Minibinder design against a Bacteroidota RelE/ParE family toxin

Target, a type II toxin-antitoxin system RelE/ParE family toxin from Bacteroidota (possibly one domain of it): MKYRNIYDPVALVEYKEAVEWYKDRSIVAAENLVKEVAEMIATICKDPFRFRNVYNVFRETALKRYPYTIVYFVDEKKKKVIITSVFHNKRDPDKKYRKH

Starting binder, 76 residues: EEEEEEKLKNLSAFLREALRAFSDIAKRIEKNGKASPEDKERLKKLRKKGEKLSPEDSSVQIGKHILDVLSDVVLP

Binding was never measured; all structures and effects described here are computational predictions.

Candidate 1. D72E lengthened an acidic residue in binder helix 3 that had only grazed R4, N5 and I6 on a target strand. The prediction was essentially unchanged, and the starting design remained the incumbent. The longer glutamate reached a salt bridge with target R4, but this brought no evident gain.

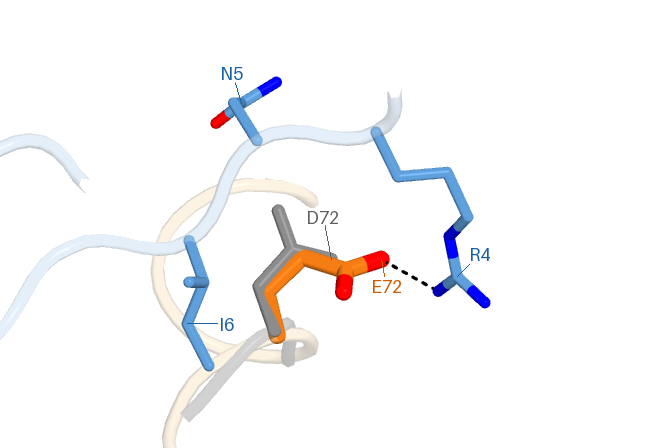
D72E beside target R4, N5 and I6, with the old side chain in gray, the new one in orange and target residues in blue. Only one of the repeated predictions is pictured each time, with dashes for its possible hydrogen bonds; the description keeps to bonds found in a majority of the models.

Candidate 2. F22Y added a hydroxyl to a ring in binder helix 1 that lay against target L12, Y15 and K16. The modelled interface deteriorated, and the variant could not be placed reliably. A polar group may have been costly to bury in this largely nonpolar patch.

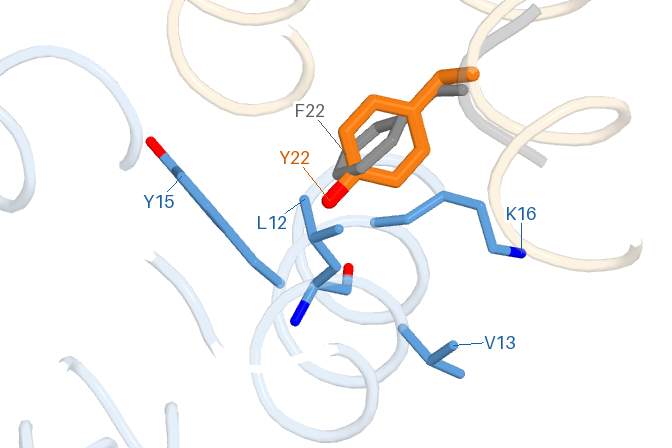
F22Y laid onto the earlier design's pose, with target L12, V13, Y15 and K16.

Candidate 3. V69I enlarged a helix 3 residue that rested on target Y7. The calculation disfavored it and gave no dependable binding geometry. Since isoleucine is also hydrophobic and branched, the likely difficulty was room for its extra carbon.

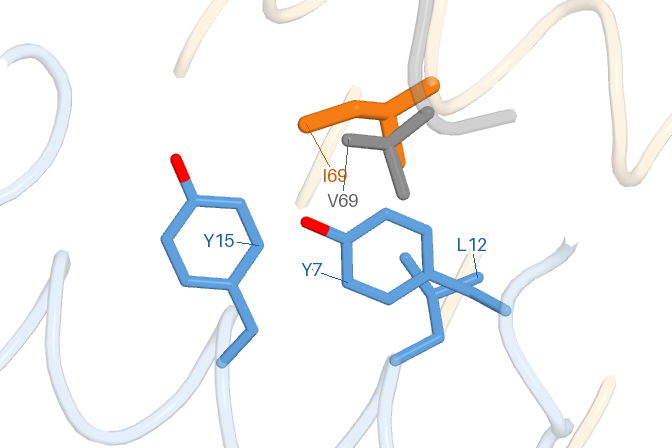
V69I with target Y7, L12 and Y15.

Candidate 4. N32E/Q61L/H65N changed binder helices 1 and 3. N32 had no consistent target contact, Q61 brushed target E31, and H65 hydrogen-bonded to target Y15 while lying against it, V34 and A38. The combination came out ahead in the prediction and became the incumbent. Binder E32 still had no regular partner, L61 lay along target E31 and K35, and N65 kept only V34. Leucine against the aliphatic stems of those charged residues may have helped, though no mutation was tested alone. The histidine's hydrogen bond was apparently dispensable in this combination.

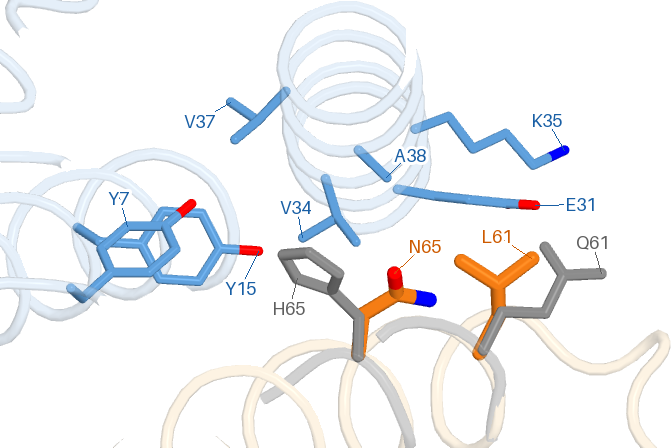
H65N and Q61L with target Y7, Y15, E31, V34, K35, V37 and A38.

Candidate 5. F22E put an acid in place of the binder ring, which in the incumbent contacted target L12 and K16. The predicted effect was strongly negative, with no credible pose. Although K16 offered a positive charge, losing the hydrophobic cover over L12 and burying a carboxylate probably outweighed any attraction.

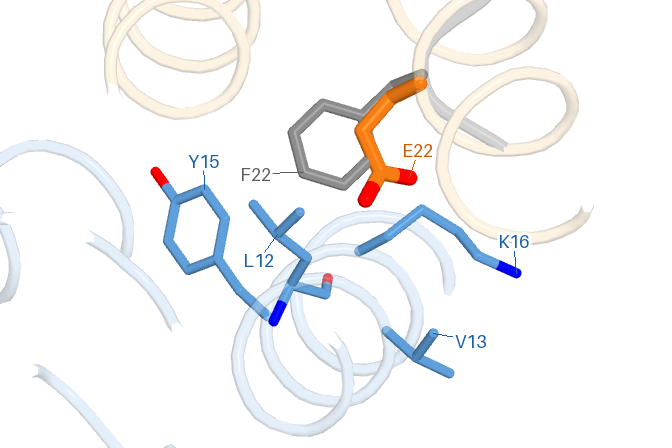
F22E laid onto the earlier design's pose, with target L12, V13, Y15 and K16.

Candidate 6. F22Q replaced the same ring, against target L12 and K16, with a neutral amide. This was predicted to be severely damaging, and the binder's placement was uncertain. Together with tyrosine and glutamate, it suggested that the site disliked polar groups whether or not they were charged.

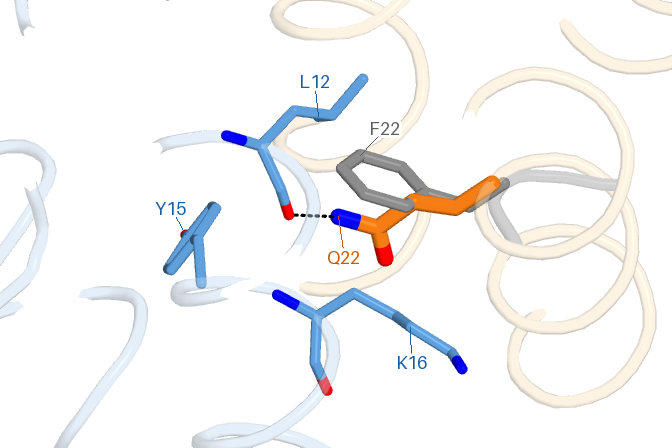
F22Q with target L12, Y15 and K16.

Candidate 7. D72E was tried on the incumbent from candidate 4, where the aspartate made only glancing contact with target R4. The modelled interface improved, and the mutation was carried forward. Binder E72 formed a salt bridge with R4, plausibly thanks to its longer reach. The same bridge had brought no gain in candidate 1, and the contacts did not explain the difference.

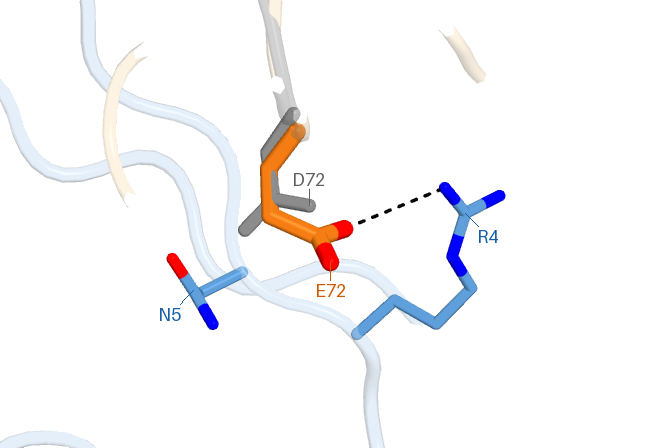
D72E with target R4 and N5.

Candidate 8. S58D introduced a charge in binder helix 3, where the serine touched target I27 and E31 and hydrogen-bonded to the latter. The candidate fell far behind in the prediction and had no reliable pose. Aspartate would lose the hydroxyl donor and put a negative charge next to target E31, a likely source of repulsion.

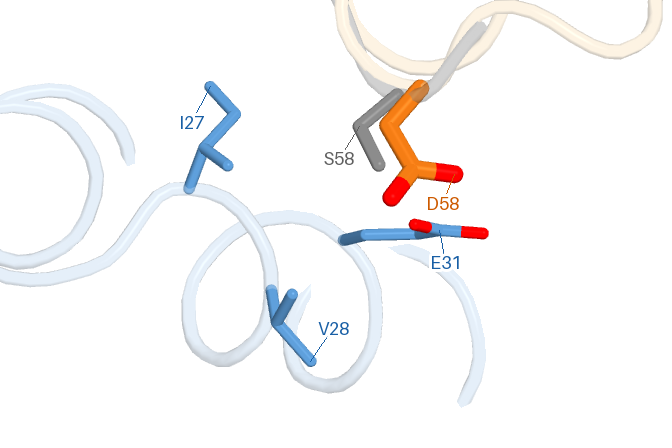
S58D laid onto the earlier design's pose, with target I27, V28 and E31.

Candidate 9. F22L exchanged the binder ring contacting target L12, Y15 and K16 for a smaller aliphatic side chain. The calculation strongly favored it, making this the new incumbent. L22 kept the same partners, while binder L61 lost target K35 and binder I66 lost its packing against target Y15 and V19. The contacts alone did not account for the gain. Leucine may have fitted more comfortably while staying nonpolar, unlike the other replacements tried here.

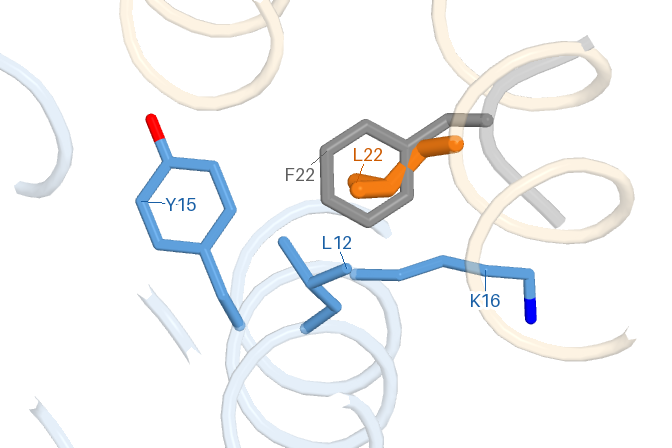
F22L with target L12, Y15 and K16.

Candidate 10. In E30M/S58G/I62T, binder E30 had touched target P9, S58 had met target I27 and hydrogen-bonded to E31, and I62 had nestled among target I27, A30, E31 and V34. The modelled interface deteriorated sharply, leaving no trustworthy arrangement. Glycine removed a hydrogen-bonding hydroxyl and threonine brought polarity to a mostly hydrophobic patch. Either was a plausible cause, but neither could be separated from E30M.

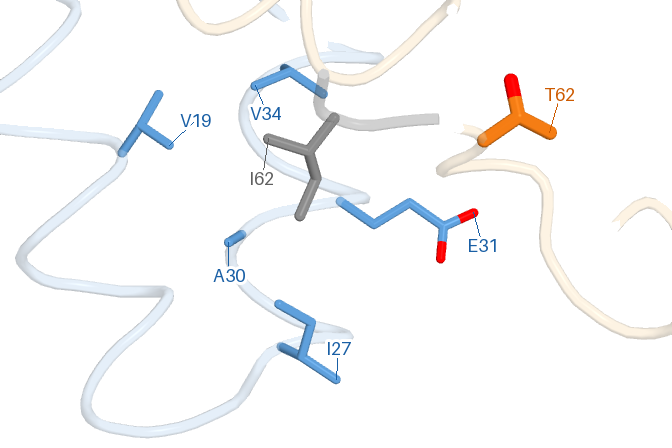
I62T laid onto the earlier design's pose, with target V19, I27, A30, E31 and V34.

Candidate 11. L19Y/S23E/I29E altered binder helix 1, where L19 lay against target V19, E20 and K23, S23 against target K16, and I29 against target P9. The set was heavily disfavored by the calculation, which could not settle on a pose. Tyrosine may have crowded its neighbors, or glutamate may have been a poor partner for the nonpolar proline ring; the individual effects were unresolved.

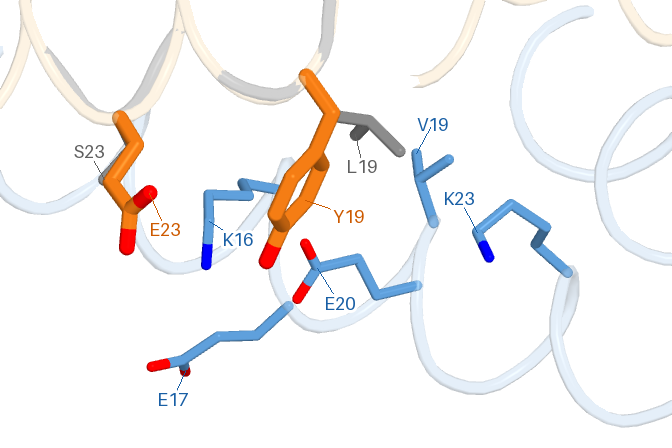
L19Y and S23E laid onto the earlier design's pose, with target K16, E17, V19, E20 and K23.

Candidate 12. L19A trimmed the binder leucine spanning target V19, E20 and K23. The predicted effect was large and negative, and no convincing complex emerged. A methyl group was probably too short to cover the valine and the stems of the charged residues, suggesting that the leucine was an important anchor.

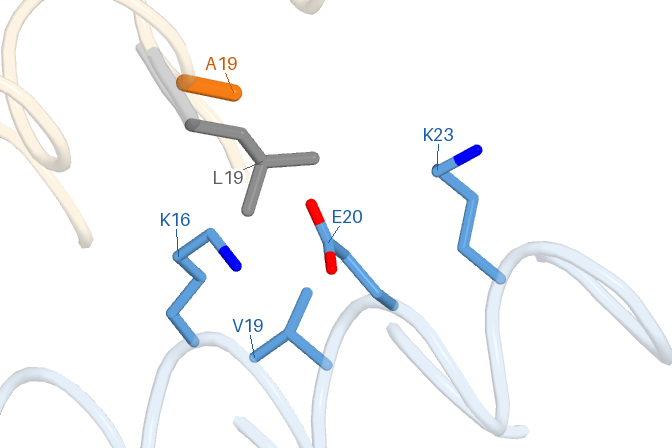
L19A laid onto the earlier design's pose, with target K16, V19, E20 and K23.

Candidate 13. S23D placed an acid where the binder serine touched target K16. It was predicted to be tolerated, without a clear gain, and the incumbent stayed. D23 kept the contact and added a salt bridge to K16. The cost of drawing both charges out of water may have cancelled their attraction.

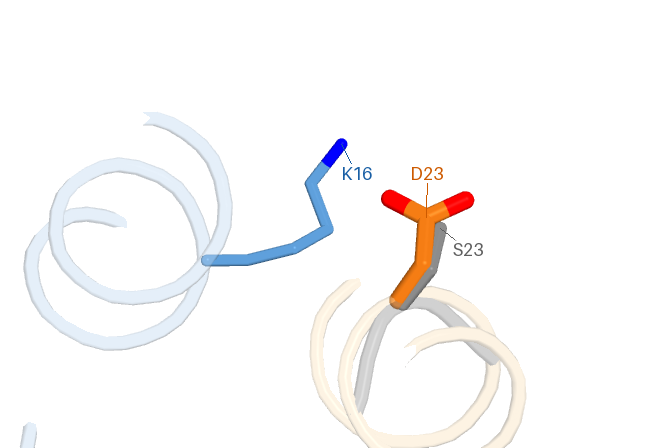
S23D with target K16.

Candidate 14. S23Y/E30L/V69N replaced binder residues that touched target K16, target P9, and target Y7 and Y15, respectively. The candidate came out well behind in the prediction, by a large margin, with its position on the target undetermined. Asparagine would give the tyrosine rings a poorer nonpolar partner than valine, though the bulk added at 23 or the change at 30 could also have contributed.

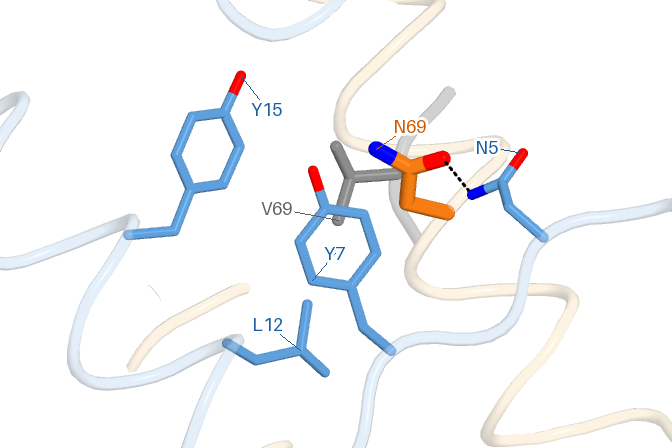
V69N with target N5, Y7, L12 and Y15.

Candidate 15. A26E put a long, charged side chain in binder helix 1, where alanine sat against target L12. The modelled interface deteriorated greatly, although the binder could still be placed. E26 contacted target P9, L12 and V13. All are nonpolar, so the broader contact probably buried a carboxylate with nothing to compensate its charge.

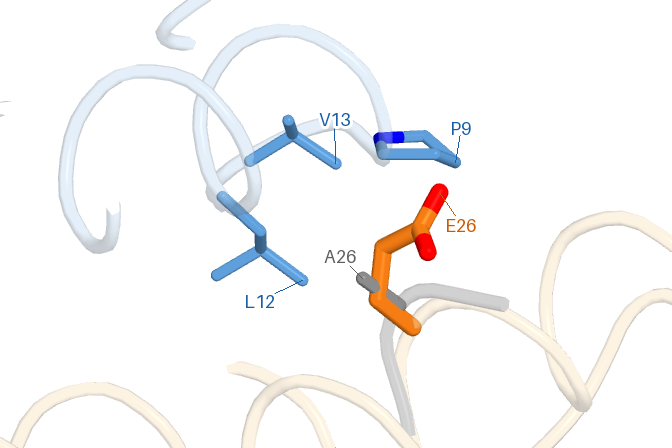
A26E with target P9, L12 and V13.

Candidate 16. In A26W/S58N/E72R, binder A26 had touched target L12, and S58 had contacted target I27 and hydrogen-bonded to E31. Binder E72 only skimmed target R4, N5 and I6 in this incumbent. The mutations were predicted to be highly damaging together, and no dependable pose resulted. Tryptophan and asparagine may have overfilled sites suited to small residues, and arginine may have repelled target R4, but the blame could not be apportioned.

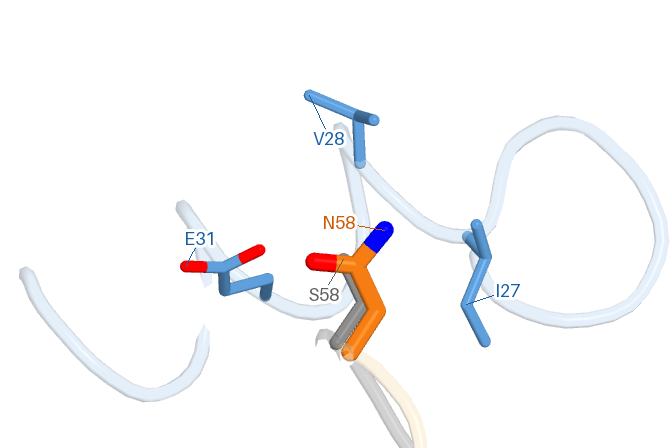
S58N laid onto the earlier design's pose, with target I27, V28 and E31.

Candidate 17. S59N/I62L/I66L reworked binder helix 3. S59 had grazed target I27, I62 had sat among target I27, A30, E31 and V34, and I66 had lightly touched target Y15. The calculation strongly disfavored the set. N59 still only grazed I27, L62 kept its partners except E31, and L66 settled against Y15. Elsewhere, binder L22 lost target Y15 and binder S58 lost its packing against target E31. The altered shapes may have disturbed neighboring contacts, though no single mutation was isolated.

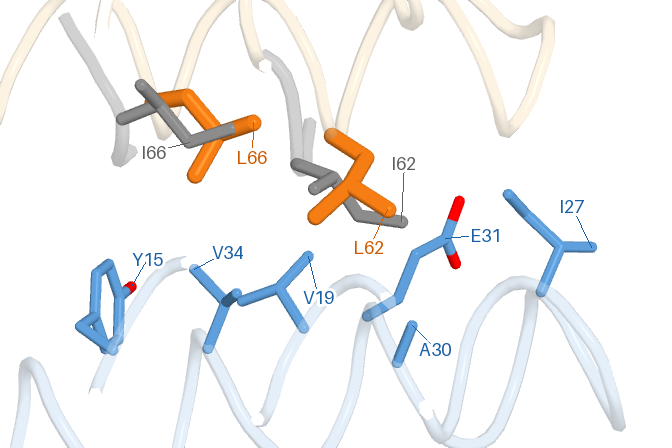
I62L and I66L with target Y15, V19, I27, A30, E31 and V34.

Candidate 18. L15A shortened a leucine in binder helix 1 that leaned on target K23. The predicted effect was strongly negative. A15 had no consistent contact, and the binder shifted. Its S23 left target K16 and hydrogen-bonded to target E20, while its A26 gained target K16 and its E30 gained target V13. Binder L19 lost target E20, and binder L22 lost target L12. The leucine had probably helped hold the helix in register.

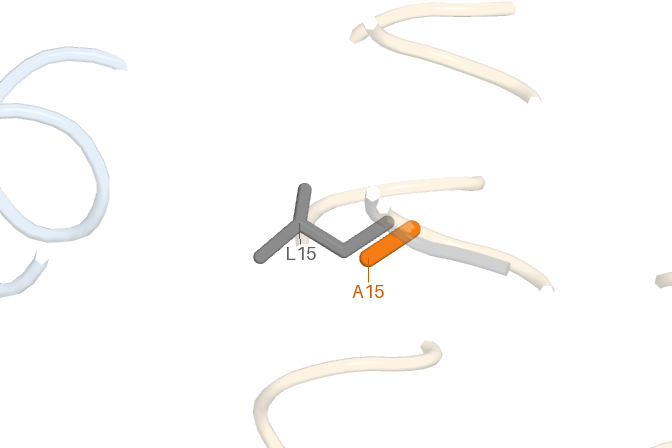
L15A, with the old binder laid onto the new pose and no target residue close enough to be drawn.

The best design was candidate 9, carrying F22L/N32E/Q61L/H65N/D72E. It came out far ahead of the start in the prediction, with a confidently modelled interface.

Final binder: EEEEEEKLKNLSAFLREALRALSDIAKRIEKEGKASPEDKERLKKLRKKGEKLSPEDSSVLIGKNILDVLSEVVLP

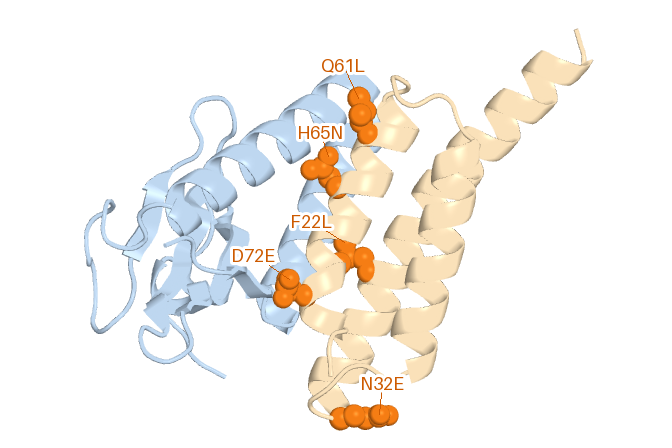
The whole final complex, with the target in pale blue, the binder in pale orange and side chains that differ from the start as orange spheres.

The predictions favored a largely nonpolar face formed by binder helices 1 and 3. On helix 1, the clearest preference was for leucine at 22, against target L12, Y15 and K16; phenylalanine did less well, and polar replacements were disfavored. Leucines at binder 15 and 19, covering target K23 and, for the latter, V19 and E20, could not be cut back to alanine. Binder 26, facing target L12, favored alanine over glutamate, while binder 23 accepted serine or aspartate beside target K16. Binder I29 and E30 lay against target P9 but were never varied alone.

On helix 3, the predictions favored serine over aspartate at 58, hydrogen-bonding to target E31, and valine over isoleucine at 69, against target Y7 and Y15. Binder I62 filled the patch around target I27, A30 and V34, and L70 and V73 covered target L12. Support for I62, L61 and N65 came only from combined mutations. Glutamate at binder 72 helped in one background, but its salt bridge to target R4 did not persist in the final model. Overall, the calculations argued against shortening the leucine anchors, burying polar groups near target L12, placing an acid at 58 beside target E31, or assuming that an added salt bridge would improve predicted binding.